Reading a minibinder interface one mutation at a time

The target is translation initiation factor 1A from a Candidatus Bathyarchaeota archaeon, possibly just one domain of it: MPKRRRKHEEKEINIEDGDLFGLILRLLGGSWIEVYCSDNKVRKVRIPRSKRSVRVHENDIIIIRPWYGIDEDRADLKDKLTPRNIRNLLQTEHREAIIKILTDELKEIYGIEE

The starting design is a 66-residue minibinder: SDEEVVEALIEEIRAGEGEELKRAVQAEAGFDVSVDNVPQVELLFRHHLRRVVRAYRRALEARRRQ

Backbone model:
């Protein structure tokens, strides 16, 4: 099976130490979003120039990287997770971090029991 | 309904006498109690209705217990 498909929507997800998951709570304008993160913090998250093509909406699940050593109440957007990405991550050590931030509706969509 | 319960809780928090209740609900729901921005708390609660209702019930039971 090819490691990478040619469609834009099938990107390989890279999660590094210090990265967190987030639920977008609202768009703030000016390339800023307000995000509930898997470490229980709410942060202002920047969409960097390199990520301008990433369209985001309320309730999207994303990967963020806090501004360690600068202002840890802020972070950069690293990537947006597709439903397939989320289903895959729920089968890994990242399961509890993802479940922590999901809304009730998203838990129902992904079959998460309470 | 869960929405009605959460909206009532939010109104109590807005009234300015709900700080201890807000923190108790945050703790029971597993949210960061240091989040003091009331509009942020409201937004967070509205995205997690069932979790908040469950936490609210537990917080009330804990108070009645003494």
């Amino acid at each position: 099976m090819p490691k990478r498909r040619r469609k834009h929507e099938e990107k390989e997800i890279n999660i590094e130490d210090g990265d967190l998951f987030g639920l977008i709570l609202r768009l703030l304008g000016g390339s800023w979003i307000e995000v509930y993160c898997s470490d229980n913090k709410v942060r202002k998250v920047r969409i960097p120039r390199s990520k301008r093509s990433v369209r985001v909406h309320e309730n999207d699940i994303i990967i963020i990287r806090p501004w360690y050593g600068i202002d840890e109440d802020r972070a950069d957007l690293k990537d947006k997770l597709t439903p397939r990405n989320i289903r895959n991550l729920l089968q890994t050590e990242h399961r509890e971090a993802i479940i922590k931030i999901l809304t009730d509706e998203l838990k129902e969509i992904y079959g998460i029991e309470e | 309904s869960d929405e009605e319960v959460v909206e009532a809780l939010i109104e109590e928090i807005r009234a300015g006498e709900g700080e201890e209740l807000k923190r108790a609900v945050q703790a029971e729901a597993g949210f960061d109690v240091s989040v003091d921005n009331v509009p942020q708390v409201e937004l967070l609660f509205r995205h997690h209705l069932r979790r908040v209702v469950r936490a609210y019930r537990r917080a009330l039971e804990a108070r009645r217990r003494q």

The site spans target strands carrying L25, R26, E34, Y36 and V42, and an adjoining helix-and-loop stretch from K100 to D104. Acidic E58 and E114 lie in target loops. Every structure and binding effect described here is a computational prediction, not a measurement.

Each variant carries one binder mutation and is compared with the reference, the best design so far, initially the starting design.

Binder L43, in helix 3, rests against target L25 and R26. Is L43I predicted to enhance affinity, reduce it or be neutral?

Result: Neutral, so the reference stays. Isoleucine keeps L25 but loses R26. Elsewhere, binder D32 and V33 reach target K41 and V42, and binder H48 shifts its hydrogen bond from the backbone of target I101 to L102. A similar-sized hydrophobe seems to serve equally well.

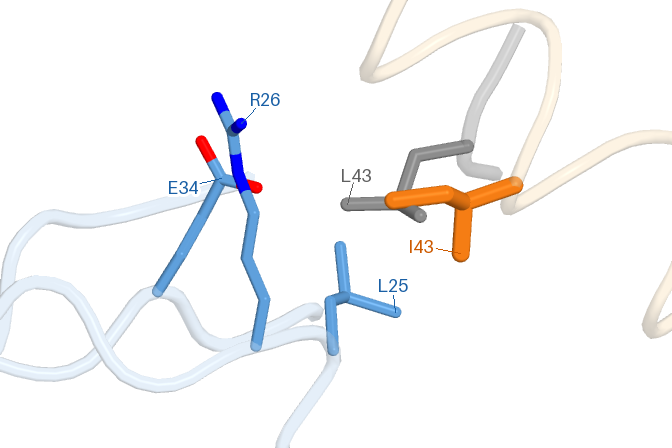
L43I near target L25, R26 and E34, with the old side chain gray, the new one orange and target residues blue. In every panel, a dashed line is a polar contact in that particular model; the discussion ignores those that don't recur across predictions.

Binder D32, in a loop, touches target N40. Does D32L leave the target more firmly bound in the prediction?

Result: No, far less firmly, and no reliable binding arrangement emerges. Leucine may be ill suited to the polar surroundings of target N40 and K41.

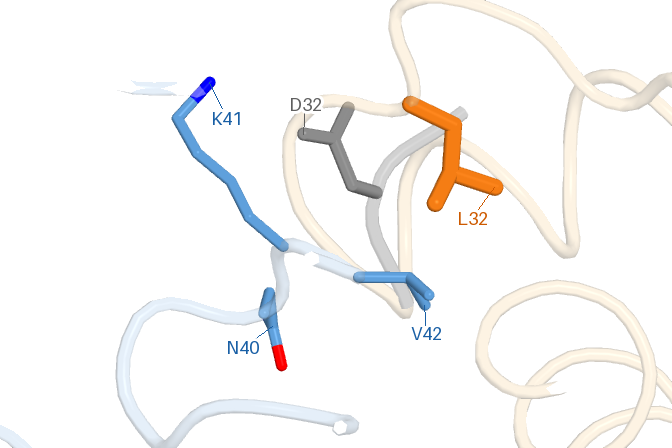
D32L overlaid on the reference pose, with target N40, K41 and V42.

Binder F31, in the same loop, lies against target Y36. Is F31W worth synthesizing for tighter binding?

Result: No, it is expected to bind worse, and its placement is uncertain. Tryptophan is still aromatic, but its larger ring may not fit.

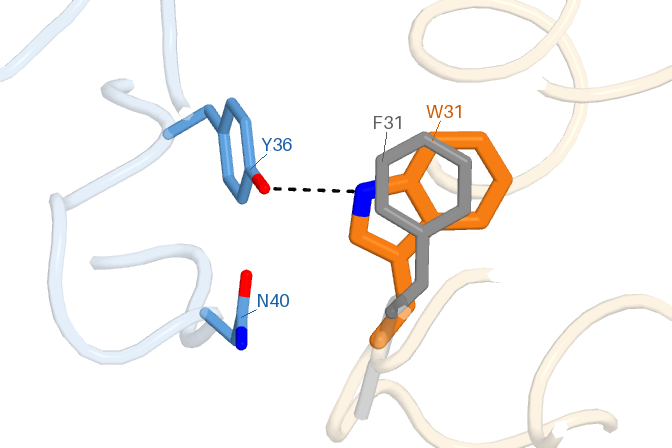
F31W with target Y36 and N40.

Binder R51, in helix 4, hydrogen-bonds to target Y36 and the backbone of K100. Would R51Y make predicted binding better or worse?

Result: Much worse, with no dependable model of the complex. Arginine is long and offers several hydrogen-bond donors, so a rigid tyrosine probably cannot link both partners.

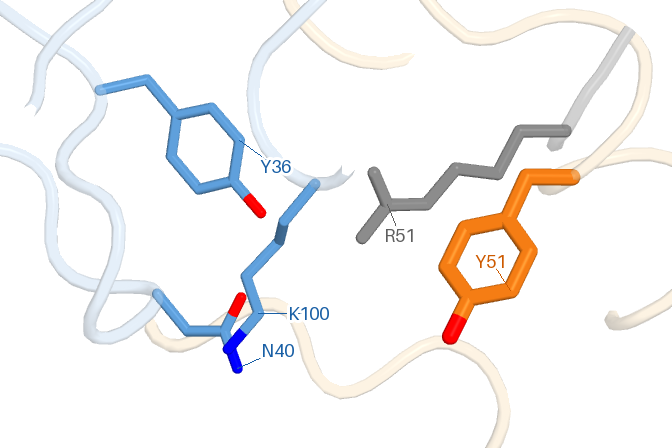
R51Y with target Y36, N40 and K100.

Back at binder L43, beside target L25 and R26, what does L43Y do to predicted affinity?

Result: It reduces it, and the binder's position becomes unclear. Since isoleucine is tolerated, the likely problem is tyrosine's bulk or its hydroxyl.

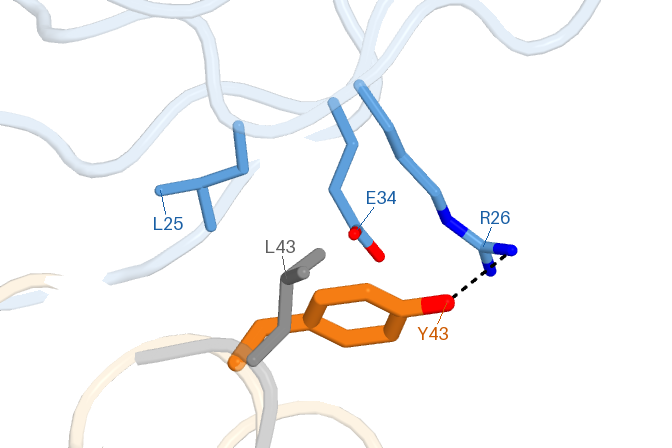
L43Y with target L25, R26 and E34.

Binder L44, in helix 3, contacts target Y36. How would you classify the predicted effect of L44F?

Result: Strongly affinity-reducing, with no trustworthy docking. Phenylalanine is hydrophobic too, which suggests that shape matters here.

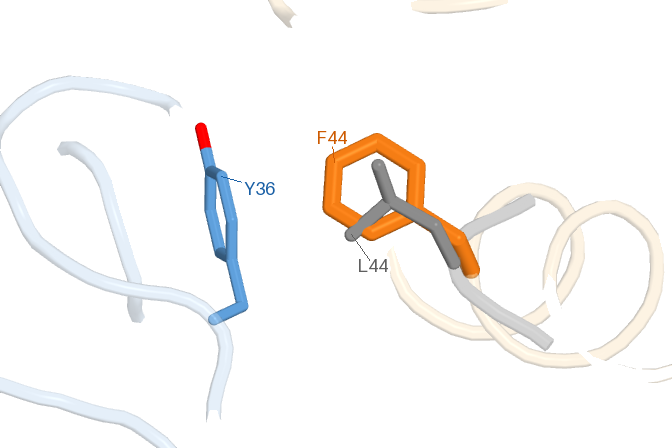
L44F with target Y36.

Binder H47, in helix 3, touches target L25 and T103 and hydrogen-bonds to E58 and N59. Does H47M give a firmer modelled grip?

Result: No, a looser one, and the geometry is left in doubt. Methionine could offer nonpolar contact but probably cannot replace histidine's hydrogen bonds.

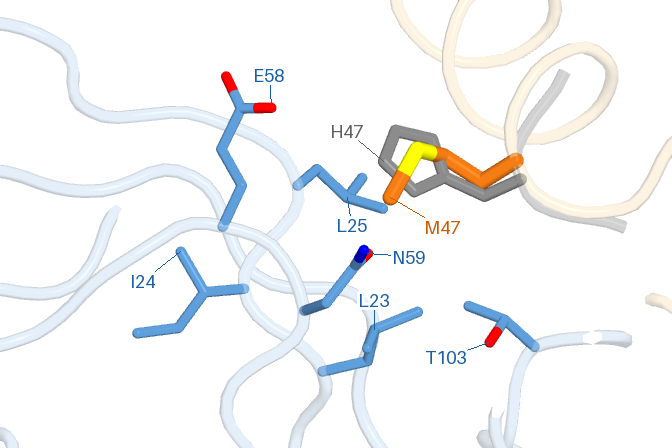
H47M with target L23, I24, L25, E58, N59 and T103.

Binder Q40, also in helix 3, hydrogen-bonds to target E34 and touches both E34 and V42. Is Q40E worth making?

Result: No, it is predicted to bind worse, without a clear placement. Glutamate keeps the shape, but it likely loses the hydrogen bond and repels the negative E34.

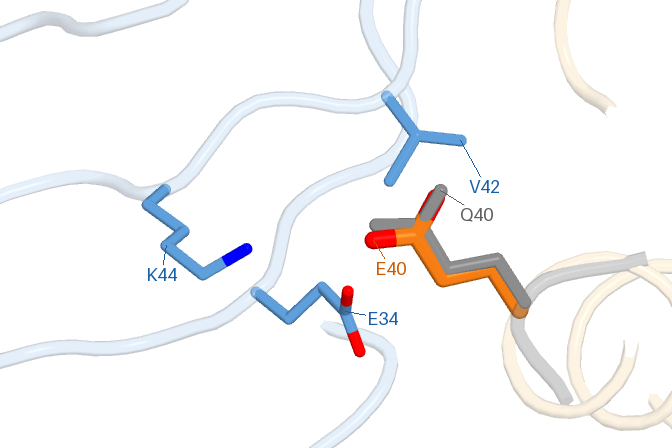
Q40E with target E34, V42 and K44.

Return to binder F31, against target Y36. Would F31N help or harm predicted binding?

Result: It harms it greatly, and no convincing complex is found. Small, polar asparagine probably cannot cover the target's ring. Together with tryptophan, it suggests a need for a hydrophobic group of phenylalanine's size.

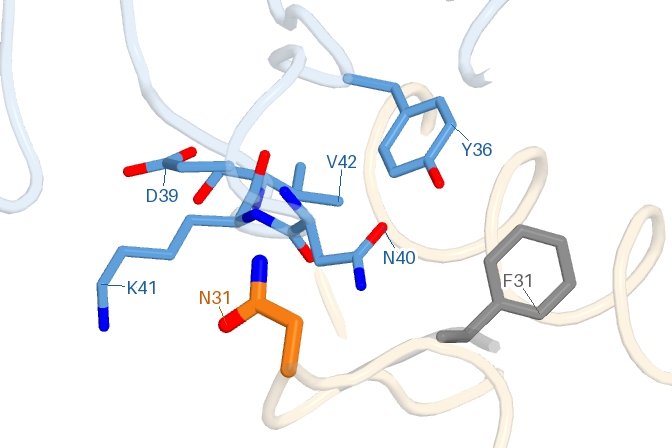
F31N overlaid on the reference pose, with target Y36, D39, N40, K41 and V42.

Binder H48, in the loop between helices 3 and 4, touches target Y36 and hydrogen-bonds to the backbone of I101. What does H48Y do to computed affinity?

Result: It raises it greatly, and this variant becomes the reference. Tyrosine keeps both interactions and also nestles against target I101, L102 and T103. Binder D32 gains contact with target K41, and binder V33 and L44 with target V42, while binder Q40 stops pressing against target E34. The larger ring probably fills the space better while still supplying a hydrogen bond.

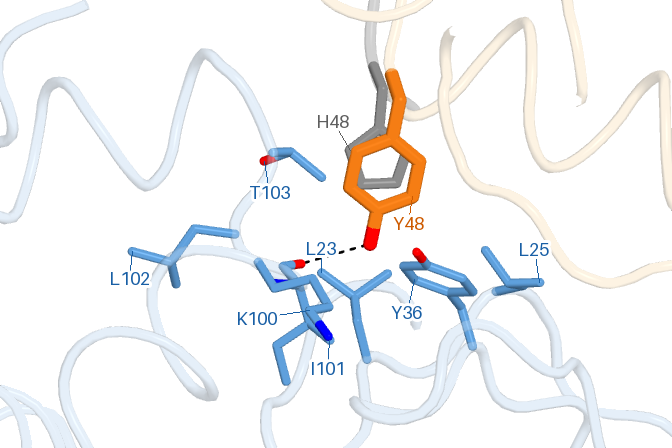
H48Y with target L23, L25, Y36, K100, I101, L102 and T103.

Binder I13, in helix 1, makes no lasting contact with the target. Is I13F predicted to be enhancing, reducing or neutral?

Result: Strongly affinity-reducing, with no secure placement. Interface contacts do not explain this. The bigger side chain may disturb the binder's own fold.

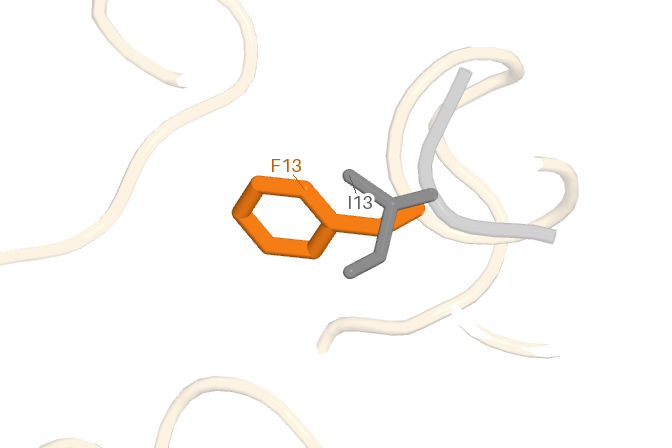
I13F overlaid on the reference pose, with no target residue close enough to draw.

Binder R50, in helix 4, lies against target D104 and hydrogen-bonds to it through its own backbone. Is the target predicted to be held more firmly with R50M?

Result: No, far less firmly, and the complex is unresolved. Methionine could still make a backbone bond, so the likelier cause is losing a positive charge near acidic target D104 and E114.

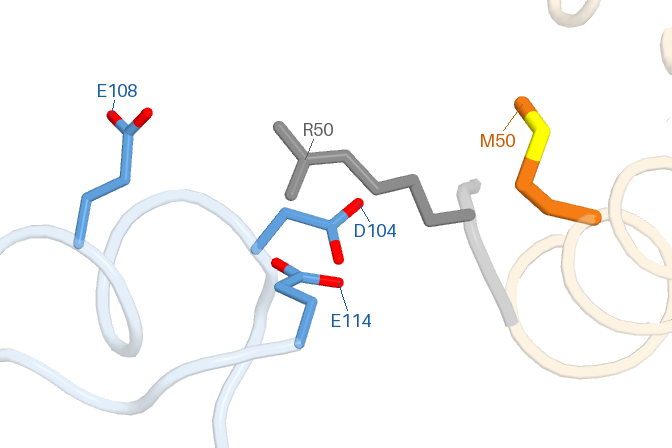
R50M overlaid on the reference pose, with target D104, E108 and E114.

Binder L49, at the start of helix 4, now only grazes target D104. Is L49P worth synthesizing?

Result: Yes, it is predicted to bind better, and it joins H48Y in the reference. Proline has the same faint contact with D104, so the contacts do not account for the gain.

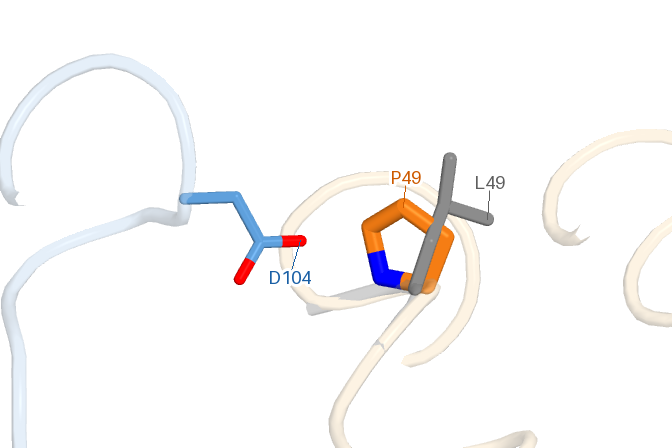
L49P with target D104.

Binder Y48 touches target Y36, I101, L102 and T103 and hydrogen-bonds to the backbone of I101. Would Y48L be expected to bind better or worse?

Result: Far worse, with no well-defined position on the target. Leucine is hydrophobic but lacks the ring and hydrogen-bonding group that histidine and tyrosine share, and either loss could matter.

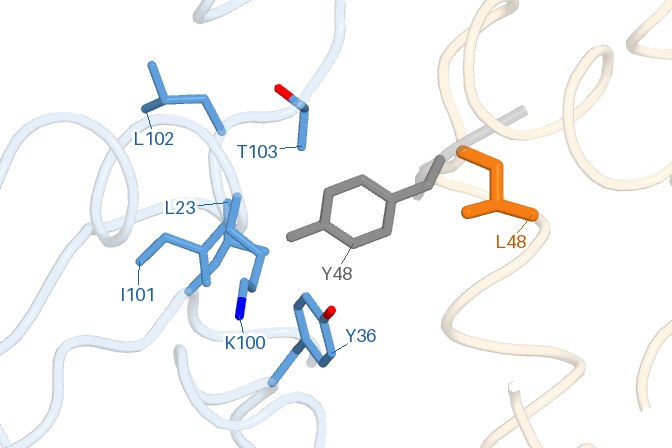
Y48L overlaid on the reference pose, with target L23, Y36, K100, I101, L102 and T103.

Binder L44 now sits against target L25, Y36 and V42. What does L44Q do to predicted affinity?

Result: It reduces it sharply. Glutamine only brushes those three residues. Binder V33 also loses target V42, although binder Q40 regains close contact with target E34. A polar amide seems a poor match for this hydrophobic patch.

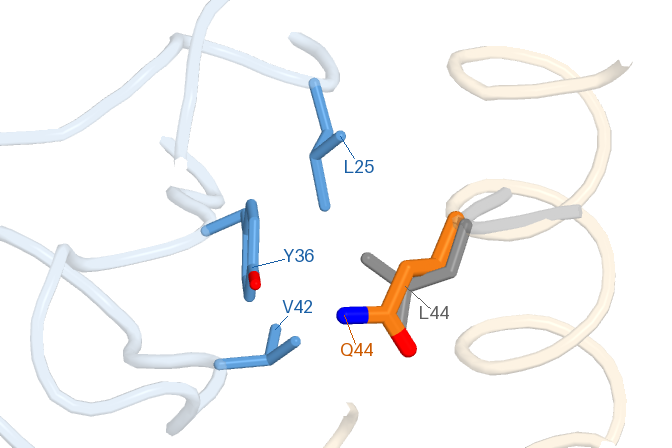
L44Q with target L25, Y36 and V42.

Binder P49 makes only glancing contact with target D104. How would you classify the predicted effect of P49I?

Result: Affinity-neutral, and the reference keeps proline. Isoleucine is just as loosely engaged with D104. Because it does about as well, proline's rigid ring alone is unlikely to explain the earlier gain over leucine.

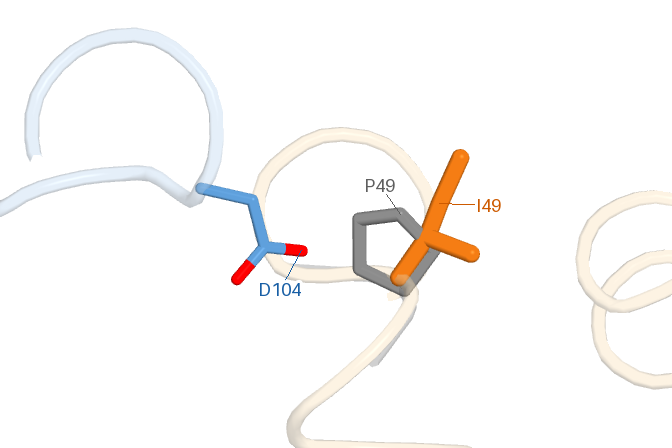
P49I with target D104.

With Y48 and P49 in place, binder L44 contacts target L25, Y36 and V42. Does L44F give a firmer predicted hold in this setting?

Result: No, again a much weaker one. Phenylalanine keeps only Y36. Binder F31 loses target Y36 and binder D32 loses its close contact with target N40, though binder R50 gains a salt bridge to target D104. The ring probably fits poorly and displaces the neighboring binder loop.

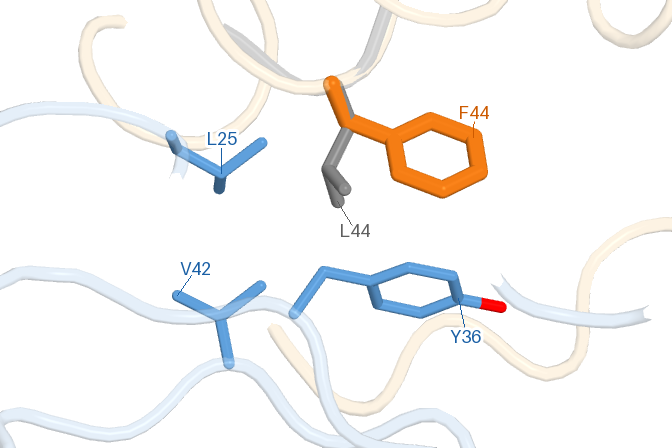
L44F with target L25, Y36 and V42.

Binder R54, in helix 4, lies against target E114 and forms a salt bridge with it. Is R54Y worth making?

Result: No, it is expected to bind worse. Tyrosine finds no stable partner, binder D32 loses a salt bridge to target K41, and binder R51 comes near the like-charged target K107. Losing the charge pair with E114 is a plausible cause.

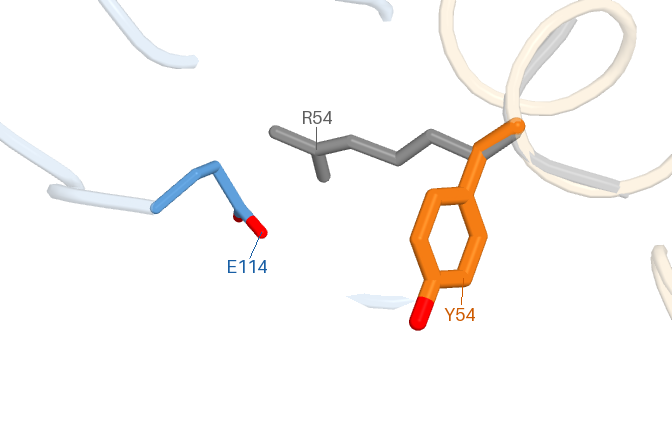
R54Y with target E114.

Binder Y48 lies among target Y36, I101, L102 and T103, hydrogen-bonded to the backbone of I101. Would Y48D improve or worsen predicted binding?

Result: It worsens it greatly, leaving no credible bound structure. Aspartate is probably too short to fill the space, and it brings a charge into largely nonpolar surroundings.

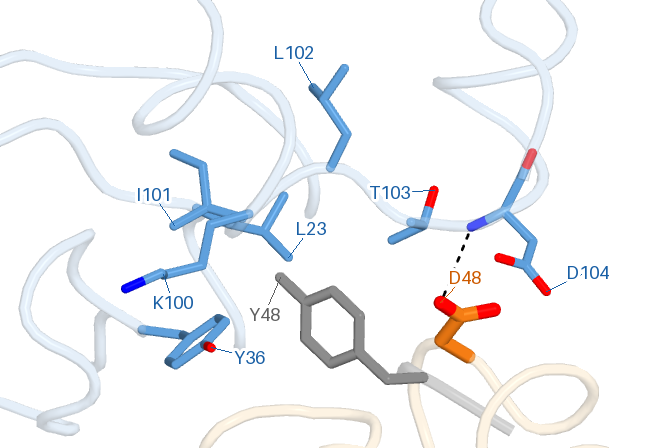
Y48D overlaid on the reference pose, with target L23, Y36, K100, I101, L102, T103 and D104.

The best design overall carries H48Y and L49P. It is predicted to bind far better than the starting design, and its interface is modelled with confidence: SDEEVVEALIEEIRAGEGEELKRAVQAEAGFDVSVDNVPQVELLFRHYPRRVVRAYRRALEARRRQ

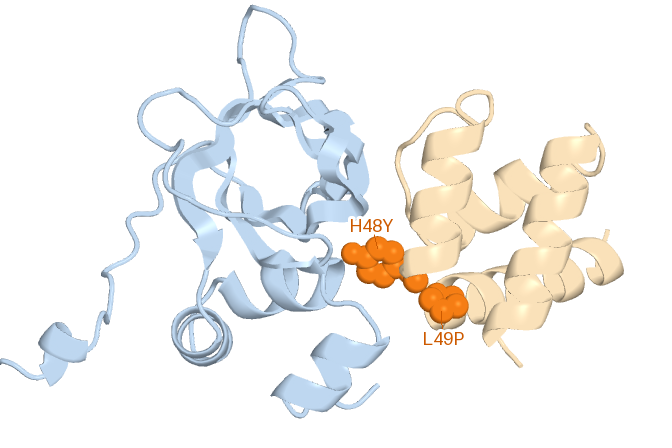
The final complex, with the target pale blue, the binder pale orange and the side chains that differ from the start as orange spheres.

The predictions favor a closely fitted hydrophobic center around target Y36. At binder position 48 they favor tyrosine, which spans target Y36 and I101 to T103 and hydrogen-bonds to the backbone of I101. Binder 44 suits leucine, against target L25, Y36 and V42, and binder 31 suits phenylalanine, against Y36. Binder 43 accepts leucine or isoleucine. At binder 49, proline and isoleucine fare alike, for reasons the contacts do not reveal.

Around that center, the predictions favor matched polar partners. Binder Q40 hydrogen-bonds to target E34, binder H47 to target E58 and the backbone of L25, and binder R51 to target Y36 and the backbone of K100. Binder D32 pairs with the positive target K41, while binder R50 and R54 pair with the negative target E114.

They disfavor larger rings at binder 31, 43 and 44, polar amides at 31 and 44, leucine or aspartate at 48, and a negative charge facing target E34. They also disfavor trading the charged and hydrogen-bonding partners for hydrophobic or aromatic ones, and adding bulk at binder 13, even though it lies away from the target.